The target was a helix-turn-helix transcriptional regulator from Comamonadaceae.

Target sequence: MERTFSTSEEPTPEERAASSFRMLEAACREAGHFITGDGRVTDEAVAGLLGIAKDTLANWRAEGKGPRHYRIGIKGGRVTYRLDDLARWIESTRDDGPC

Starting binder sequence: SPEEEADKEAVRKFIISALLAILEFYSNGNRELYRRALEIQRKAMEEIKRSKKPREVVRKYSRKIREVEAEQ

Here is the predicted structure of the unmutated complex.
Amino acid sequence: MERTFSTSEEPTPEERAASSFRMLEAACREAGHFITGDGRVTDEAVAGLLGIAKDTLANWRAEGKGPRHYRIGIKGGRVTYRLDDLARWIESTRDDGPC
Amino acid sequence: SPEEEADKEAVRKFIISALLAILEFYSNGNRELYRRALEIQRKAMEEIKRSKKPREVVRKYSRKIREVEAEQ
Repeated sequence: MERTFSTSEEPTPEERAASSFRMLEAACREAGHFITGDGRVTDEAVAGLLGIAKDTLANWRAEGKGPRHYRIGIKGGRVTYRLDDLARWIESTRDDGPC
Repeated sequence: SPEEEADKEAVRKFIISALLAILEFYSNGNRELYRRALEIQRKAMEEIKRSKKPREVVRKYSRKIREVEAEQ
């Protein structure tokens, strides 16, 4: 039972976000979700990763509570998400821990 | 209503917390804990869908996630 201390062992928030990004990317590939060249995925993919319904994710968008999103098209077209934005959004609540 | 907003907030925070734990277990190679956390998340989301008191369900499953994390 040896006590040691090190202040450089803990990952920074940016390092955690980068790790989360790679894990989200891997999860998308395993699930067969298409990822664009700039790291974007559909709202279906994001809902699946989070384990929620698409309508729940849409409500989060409307309330300004969800990850940053981008719209394609004129008539409020399809929604896309960047995986790096998703990773940062997930990490932004890290300090709260499990409820 | 304020009650519904509190329920939604609690569920959202749980989803994010559970996902972070799952990703951490996966990245650390803790396959057993990863699988257990996935099962806890799956059960939690199913129960939340049918519950009239989602915050109680969230508290229940948040404890389960913390217990798994404590084994790490």

All structures were computed, and every rise, fall or tie in binding was a prediction rather than a measurement.

## Mutant 1

Val68Ala/Glu69Leu was assessed on the starting binder, and the predicted verdict was a gain. Both positions lay in the binder's third helix, and neither made steady contact with the target before or after, so the contacts did not explain the result. Alanine and leucine both suit helices, which may have steadied the binder itself. The pair was kept, and this mutant became the baseline, the best design so far.

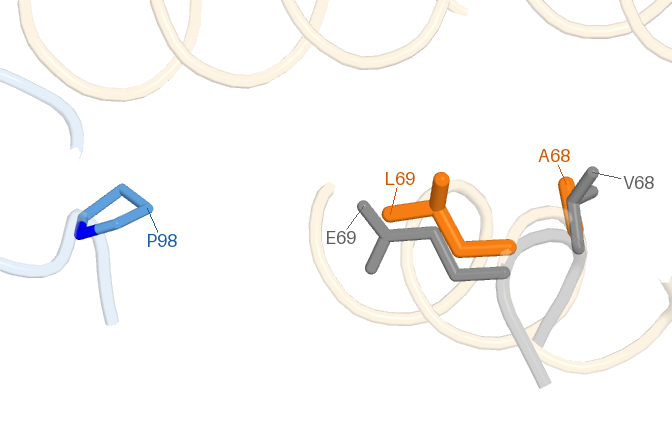
Val68Ala/Glu69Leu with target Pro98, showing old side chains in gray, new ones in orange and the target in blue. Dashes in these pictures mark polar contacts in a single prediction; some don't hold up in repeat predictions, and the text doesn't count them.

## Mutant 2

The Leu23Ile/Gln41Asn mutant's predicted affinity stayed about level with the baseline. In the binder's first helix, Leu23 had rested against target Met23; isoleucine kept that contact and also reached target Ser20 and Ile90. In the second helix, Asn41 only grazed target Leu50, as glutamine had. Binder Ser27 gained a hydrogen bond to target Ser19, but these conservative swaps brought no net benefit and were dropped.

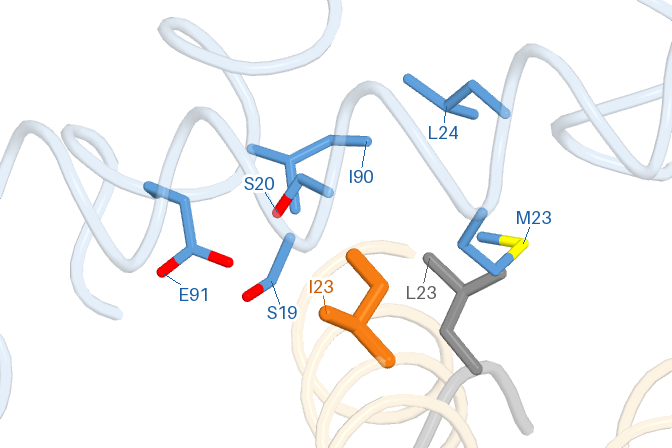
Leu23Ile with target Ser20, Met23, Leu24 and Ile90.

## Mutant 3

Once Lys8Met/Gln41His was in the sequence, predicted affinity was far lower. Binder Lys8, in the first helix, had formed a salt bridge with target Glu63, which uncharged methionine cannot do, while Gln41 had only brushed target Leu50. The mutant could not be placed reliably on the target. Loss of the charge pair was a plausible cause, but the histidine could also have been responsible.

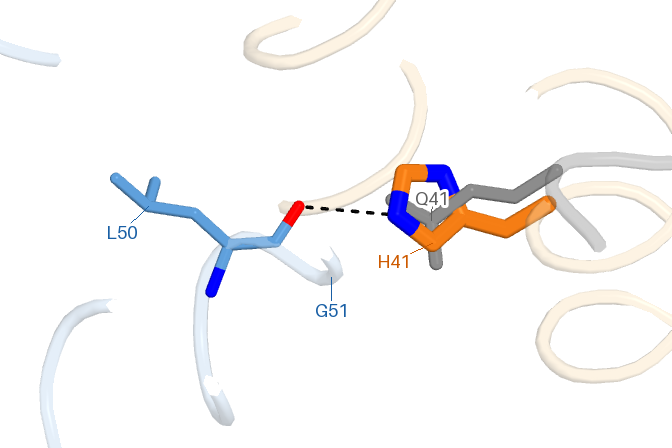
Gln41His with target Leu50 and Gly51.

## Mutant 4

Lys13Tyr gave a worse predicted binder. This first-helix lysine had formed a salt bridge with target Asp96 in the starting design, although in the baseline it only skimmed target Gly97. With tyrosine, no dependable binding arrangement emerged. A flexible positive side chain may have suited the acidic neighborhood better than an aromatic ring.

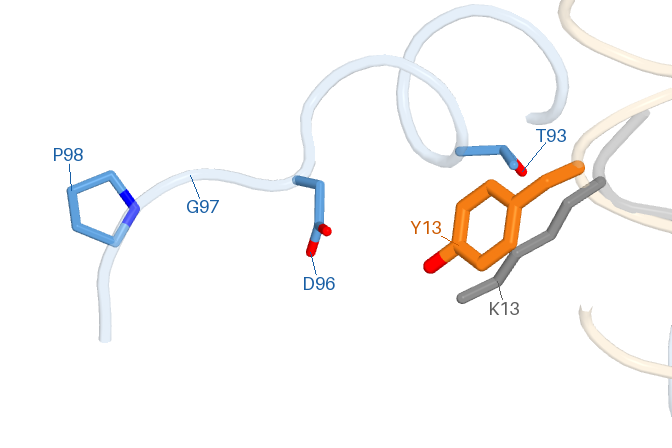
Lys13Tyr with target Thr93, Asp96, Gly97 and Pro98.

## Mutant 5

With Leu20Phe on the binder, predicted binding was down sharply against the baseline. Leu20, in the first helix, had nestled against target Ile90 and Arg94, whose long stem offers a nonpolar surface despite its charged tip. The phenylalanine mutant's placement was uncertain. Since both side chains are hydrophobic, the likelier problem was the ring's bulk and rigidity.

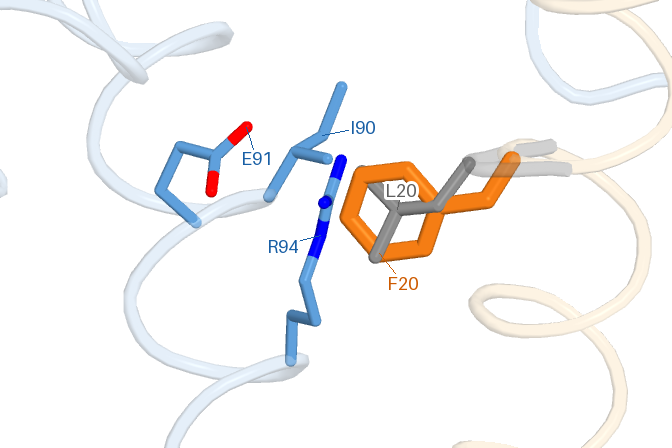
Leu20Phe with target Ile90, Glu91 and Arg94.

## Mutant 6

What happened with Ile16Tyr was that predicted binding fell steeply. Binder Ile16, one helical turn from Leu20, had fitted against Trp89, Ile90 and Thr93 on a target helix. The mutant yielded no trustworthy model of the complex. A compact nonpolar side chain suited that largely hydrophobic patch, and tyrosine was probably too large, with a hydroxyl that would be costly to bury.

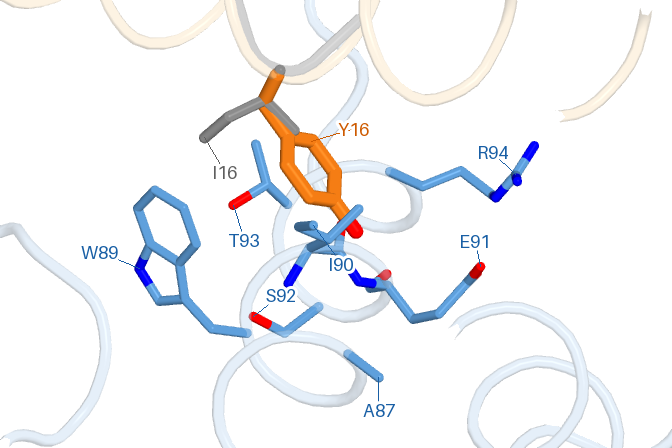
Ile16Tyr, laid onto the earlier design's pose, with target Trp89, Ile90 and Thr93.

## Mutant 7

Lys13Arg/Leu19Tyr was assessed, and the predicted verdict was a loss. In the binder's first helix, Lys13 had lightly touched target Gly97 and Leu19 had leaned on target Ile90. How the mutant sat on the target was unclear. Arginine preserved the positive charge, making the bulkier tyrosine the more natural suspect, but this pair could not separate the two effects.

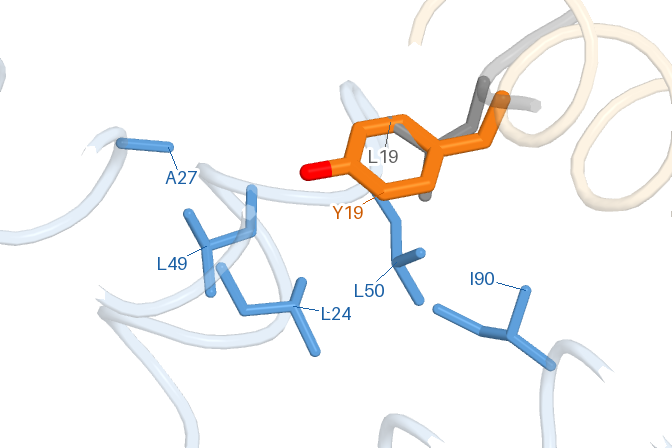
Leu19Tyr with target Leu24, Leu49, Leu50 and Ile90.

## Mutant 8

The Arg66Phe mutant's predicted affinity sank below the baseline. Binder Arg66, in the third helix, had made only glancing contact with target Cys99, and the mutant could not be positioned with confidence. So faint a contact explained little. Replacing a charged side chain with a hydrophobic ring may instead have disturbed the binder's own surface or fold.

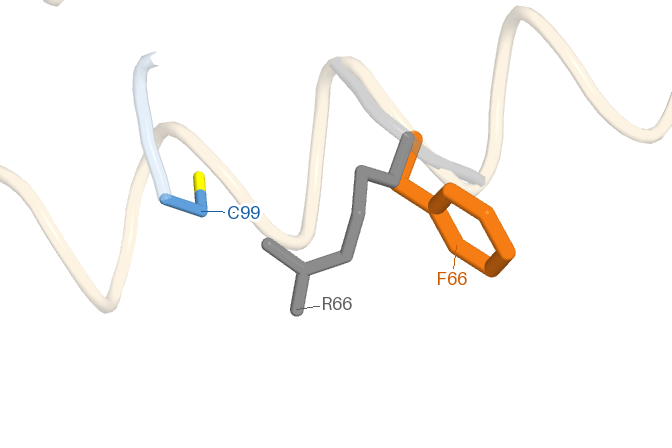
Arg66Phe, laid onto the earlier design's pose, with target Cys99.

## Mutant 9

Once Leu20Ile was in the sequence, predicted affinity was lower. Binder Ile20 met the same target residues as leucine, Ile90 and Arg94, so no lost partner accounted for the decline. Isoleucine branches closer to the backbone, which changes its fit and makes it less comfortable in a helix. Together with Leu20Phe, this suggested that shape mattered here beyond simple hydrophobicity.

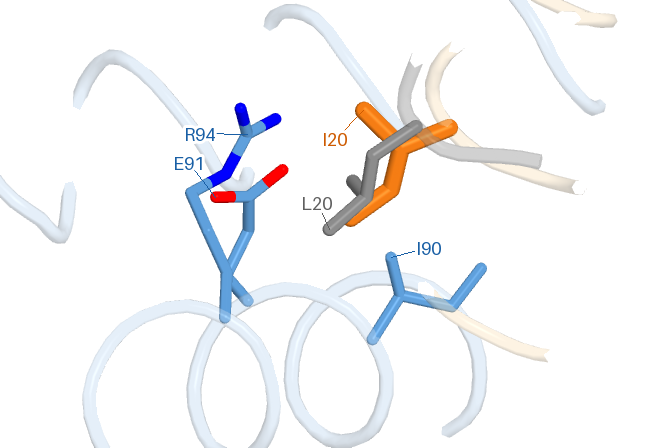
Leu20Ile with target Ile90, Glu91 and Arg94.

## Mutant 10

Gln41Arg gave a far better predicted binder. From the binder's second helix, glutamine had scarcely reached target Leu50. The longer arginine hydrogen-bonded to the backbone of target Leu49 and Leu50 and lay against Leu50 and Gly51.

These residues sat where a target helix ended in a loop. Backbone carbonyls at a helix's C-terminal end lack their usual partners and attract positive charge, so arginine probably capped them. Asparagine and histidine, each tried alongside another edit, lacked its reach and dependable charge. Gln41Arg joined the baseline.

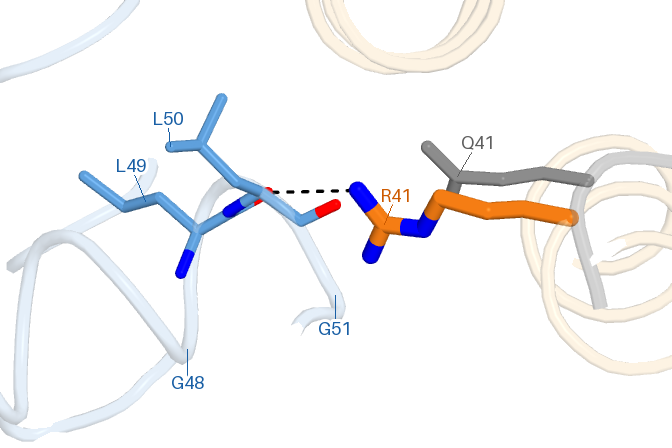
Gln41Arg with target Gly48, Leu49, Leu50 and Gly51.

## Mutant 11

With Ala70Glu on the binder, predicted binding was about flat against the new baseline. Neither side chain at this third-helix position had a steady target partner, so the added charge probably faced solvent. Elsewhere, binder Leu19 lost contact with target Ile90 and binder Arg41 with target Gly51, at no evident cost. The edit was not kept.

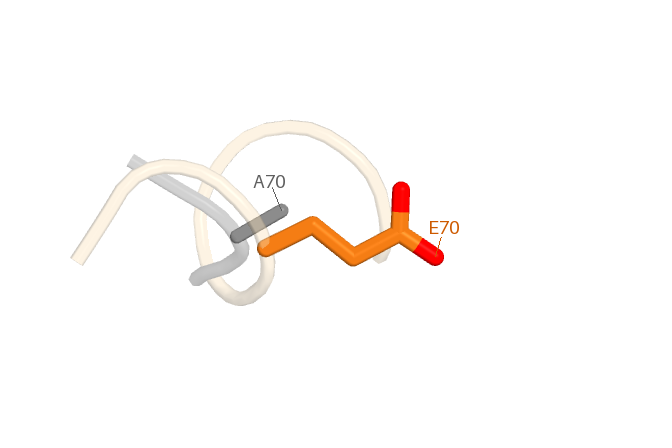
Ala70Glu, with no target residue close enough to be drawn.

## Mutant 12

What happened with Ser17Phe was that predicted binding stayed roughly put. Serine at this position in the binder's first helix had no lasting target contact, whereas phenylalanine reached target Pro98. Aromatic rings often pair well with proline, but this one lay at the target's tail, perhaps too mobile to offer much support. Ser17 was retained.

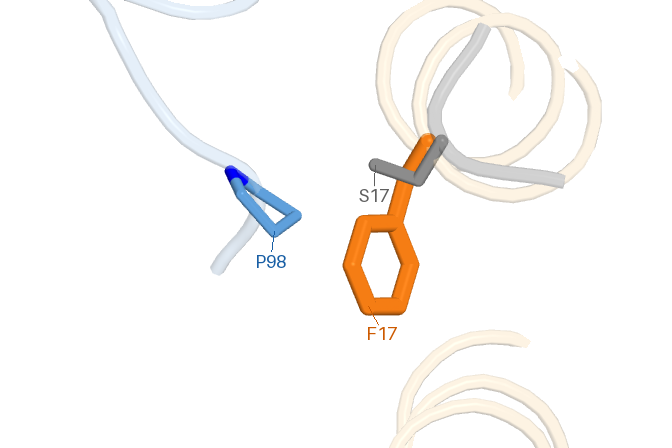
Ser17Phe with target Pro98.

## Mutant 13

Leu19Tyr was assessed alone, and the predicted verdict was a large loss. Binder Leu19 had touched target Ile90; tyrosine touched target Leu24, Leu49 and Leu50 as well. However, binder Arg12 lost a salt bridge with target Glu63, and binder Ile15 and Leu23 lost their contacts with target Leu50 and Leu24, respectively. The ring seemed to act as a wedge, gaining partners at its neighbors' expense. This strengthened the suspicion raised by mutant 7, although the baseline had since changed.

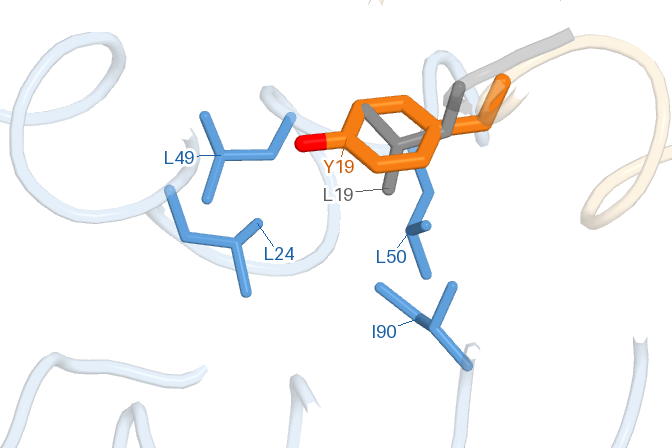
Leu19Tyr with target Leu24, Leu49, Leu50 and Ile90.

## Mutant 14

The Tyr26Leu mutant's predicted affinity rose above the baseline. Late in the binder's first helix, tyrosine had only brushed target Ala26 and Glu30, while leucine settled against target Ala26, Ala27 and Glu30. Binder Arg31 also gained a salt bridge with target Glu30, and binder Tyr34 came to rest on that same glutamate. The smaller side chain probably fitted the shallow alanine surface better and let the second helix engage. Tyr26Leu was carried into the baseline.

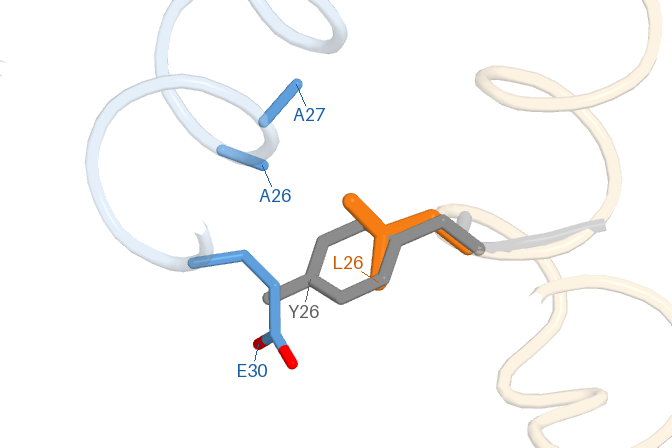
Tyr26Leu with target Ala26, Ala27 and Glu30.

## Mutant 15

Once Arg12Gln was in the sequence, predicted affinity was essentially unchanged. Binder Arg12, in the first helix, had lain against target Trp60 and Lys65, close to the lysine's like charge. Glutamine kept Trp60, exchanged Lys65 for target Trp89 and removed the charge conflict. Either that repulsion was mild or its relief was offset by other changes. The baseline kept arginine.

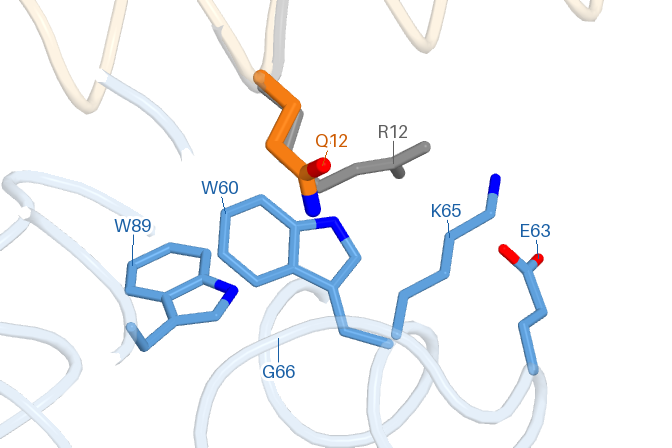
Arg12Gln with target Trp60, Glu63, Lys65 and Trp89.

## Mutant 16

Glu24Tyr/Arg31Leu gave a far worse predicted binder, which sat differently on the target. In the binder's first helix, Glu24 had grazed target Met23, whereas Tyr24 grazed target Arg94. In the second, Arg31's salt bridge with target Glu30 gave way to a leucine contact with target Met23. The charge pair may have helped fix the binder's orientation, though neither edit was tested alone.

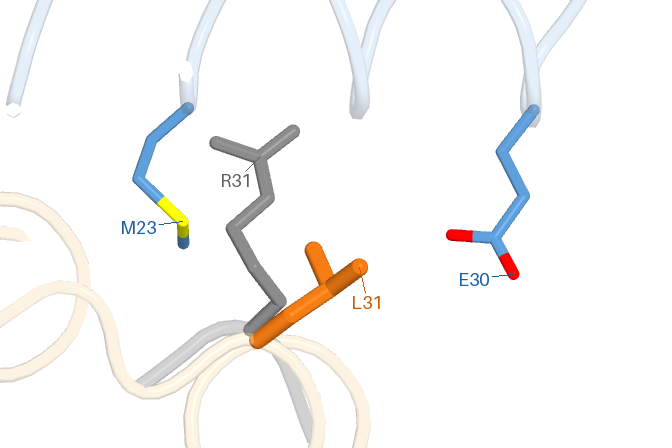
Arg31Leu with target Met23 and Glu30, the old binder laid onto the new pose.

## Mutant 17

With Leu23Lys on the binder, predicted binding was far down against the baseline. Leucine had rested on target Met23 and Leu24. Lysine kept Met23, touched target Ser19 and Ser20, hydrogen-bonded to Ser20 and the backbone of target Arg16, and formed a salt bridge with target Glu91.

However, it left Leu24 and approached the positive target Arg94. Binder Leu19 picked up target Met23, but binder Leu26 lost target Ala26, Ala27 and Glu30. The new polar bonds apparently could not repay the disrupted packing, which fitted the earlier tolerance of nonpolar isoleucine here.

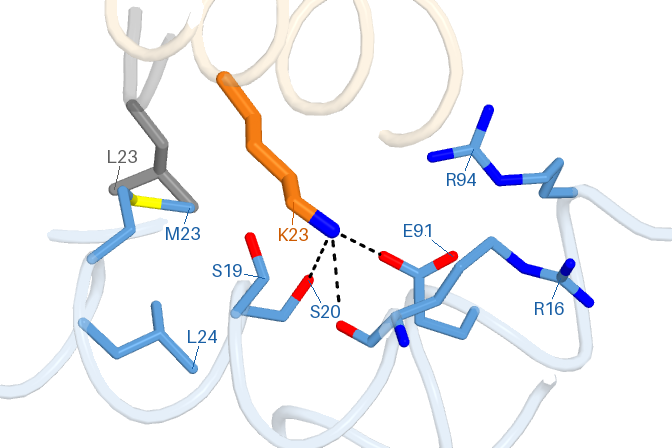
Leu23Lys with target Arg16, Ser20, Met23, Leu24, Glu91 and Arg94.

## Mutant 18

What happened with Ser27Lys was that predicted binding held about steady. Near the end of the binder's first helix, both side chains touched target Met23, and lysine found no charged partner. Binder Leu26 gained contact with that methionine, while binder Tyr34 lost target Glu30. The position seemed exposed enough to accept a long charged side chain without profiting from it, and serine stayed.

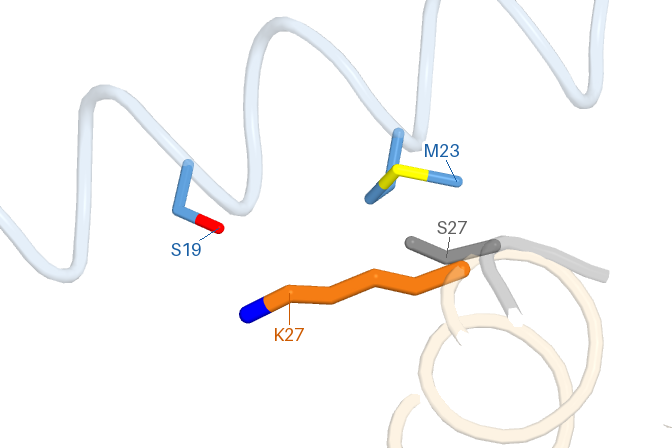
Ser27Lys with target Ser19 and Met23.

## Mutant 19

Leu20Arg/Leu26Met was assessed, and the predicted verdict was neutral. Binder Arg20 kept leucine's contacts with target Ile90 and Arg94 and hydrogen-bonded to the Ile90 backbone, but brought its charge near Arg94. Its flexible stem may have imitated leucine better than phenylalanine or isoleucine had.

Binder Met26 kept target Ala26 and Ala27 but lost Glu30, as did binder Tyr34, while binder Arg12 gained a hydrogen bond to the backbone of target Lys65. The two edits might have offset each other, and neither was kept.

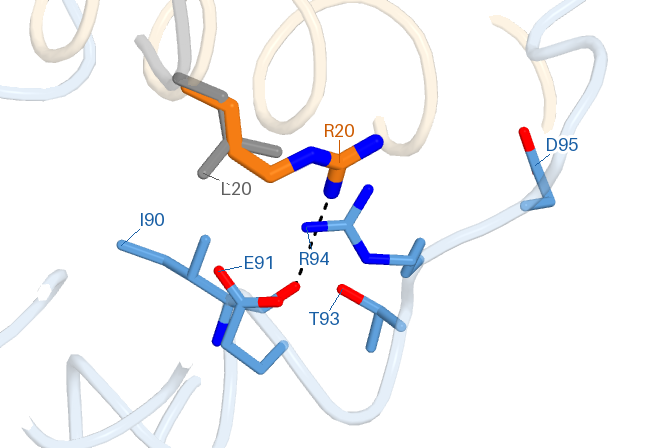
Leu20Arg with target Ile90, Glu91, Thr93 and Arg94.

## What the predictions favored

The best design was mutant 14, carrying Tyr26Leu/Gln41Arg/Val68Ala/Glu69Leu. It was predicted to bind far better than the starting design, with a confidently modelled interface.

Final binder sequence: SPEEEADKEAVRKFIISALLAILEFLSNGNRELYRRALEIRRKAMEEIKRSKKPREVVRKYSRKIREALAEQ

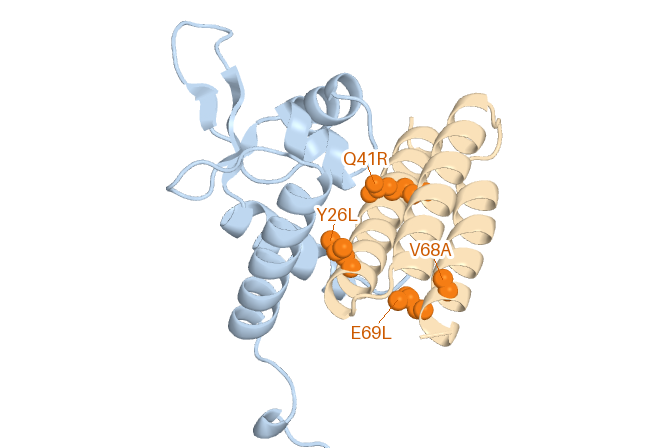
The whole final complex, with the target in pale blue, the binder in pale orange and the side chains that differ from the start as orange spheres.

The predictions favored medium-sized aliphatic side chains along the binder's first helix. Ile15 covered target Leu50, Ile52 and Trp60; Ile16 covered target Trp89, Ile90 and Thr93; and Leu20 met target Ile90 and Arg94. Binder Leu23 lay on target Met23 and Leu24, and binder Leu26 on target Ala26, Ala27 and Glu30.

Around this core, the predictions favored positive charges with well-placed partners, above all binder Arg41 at the backbone of target Leu49 and Leu50. Binder Lys8 and Arg31, paired with target Glu63 and Glu30, also looked worth keeping, although each was only replaced alongside another edit. Binder positions 12, 17, 27 and 70 each tolerated the substitution tried.

The predictions disfavored aromatic rings at binder positions 13, 16, 19, 20 and 66, tyrosine in place of leucine at 26, isoleucine at 20 and lysine at 23. On this target, extra contacts tended to help predicted binding only when the surrounding packing survived.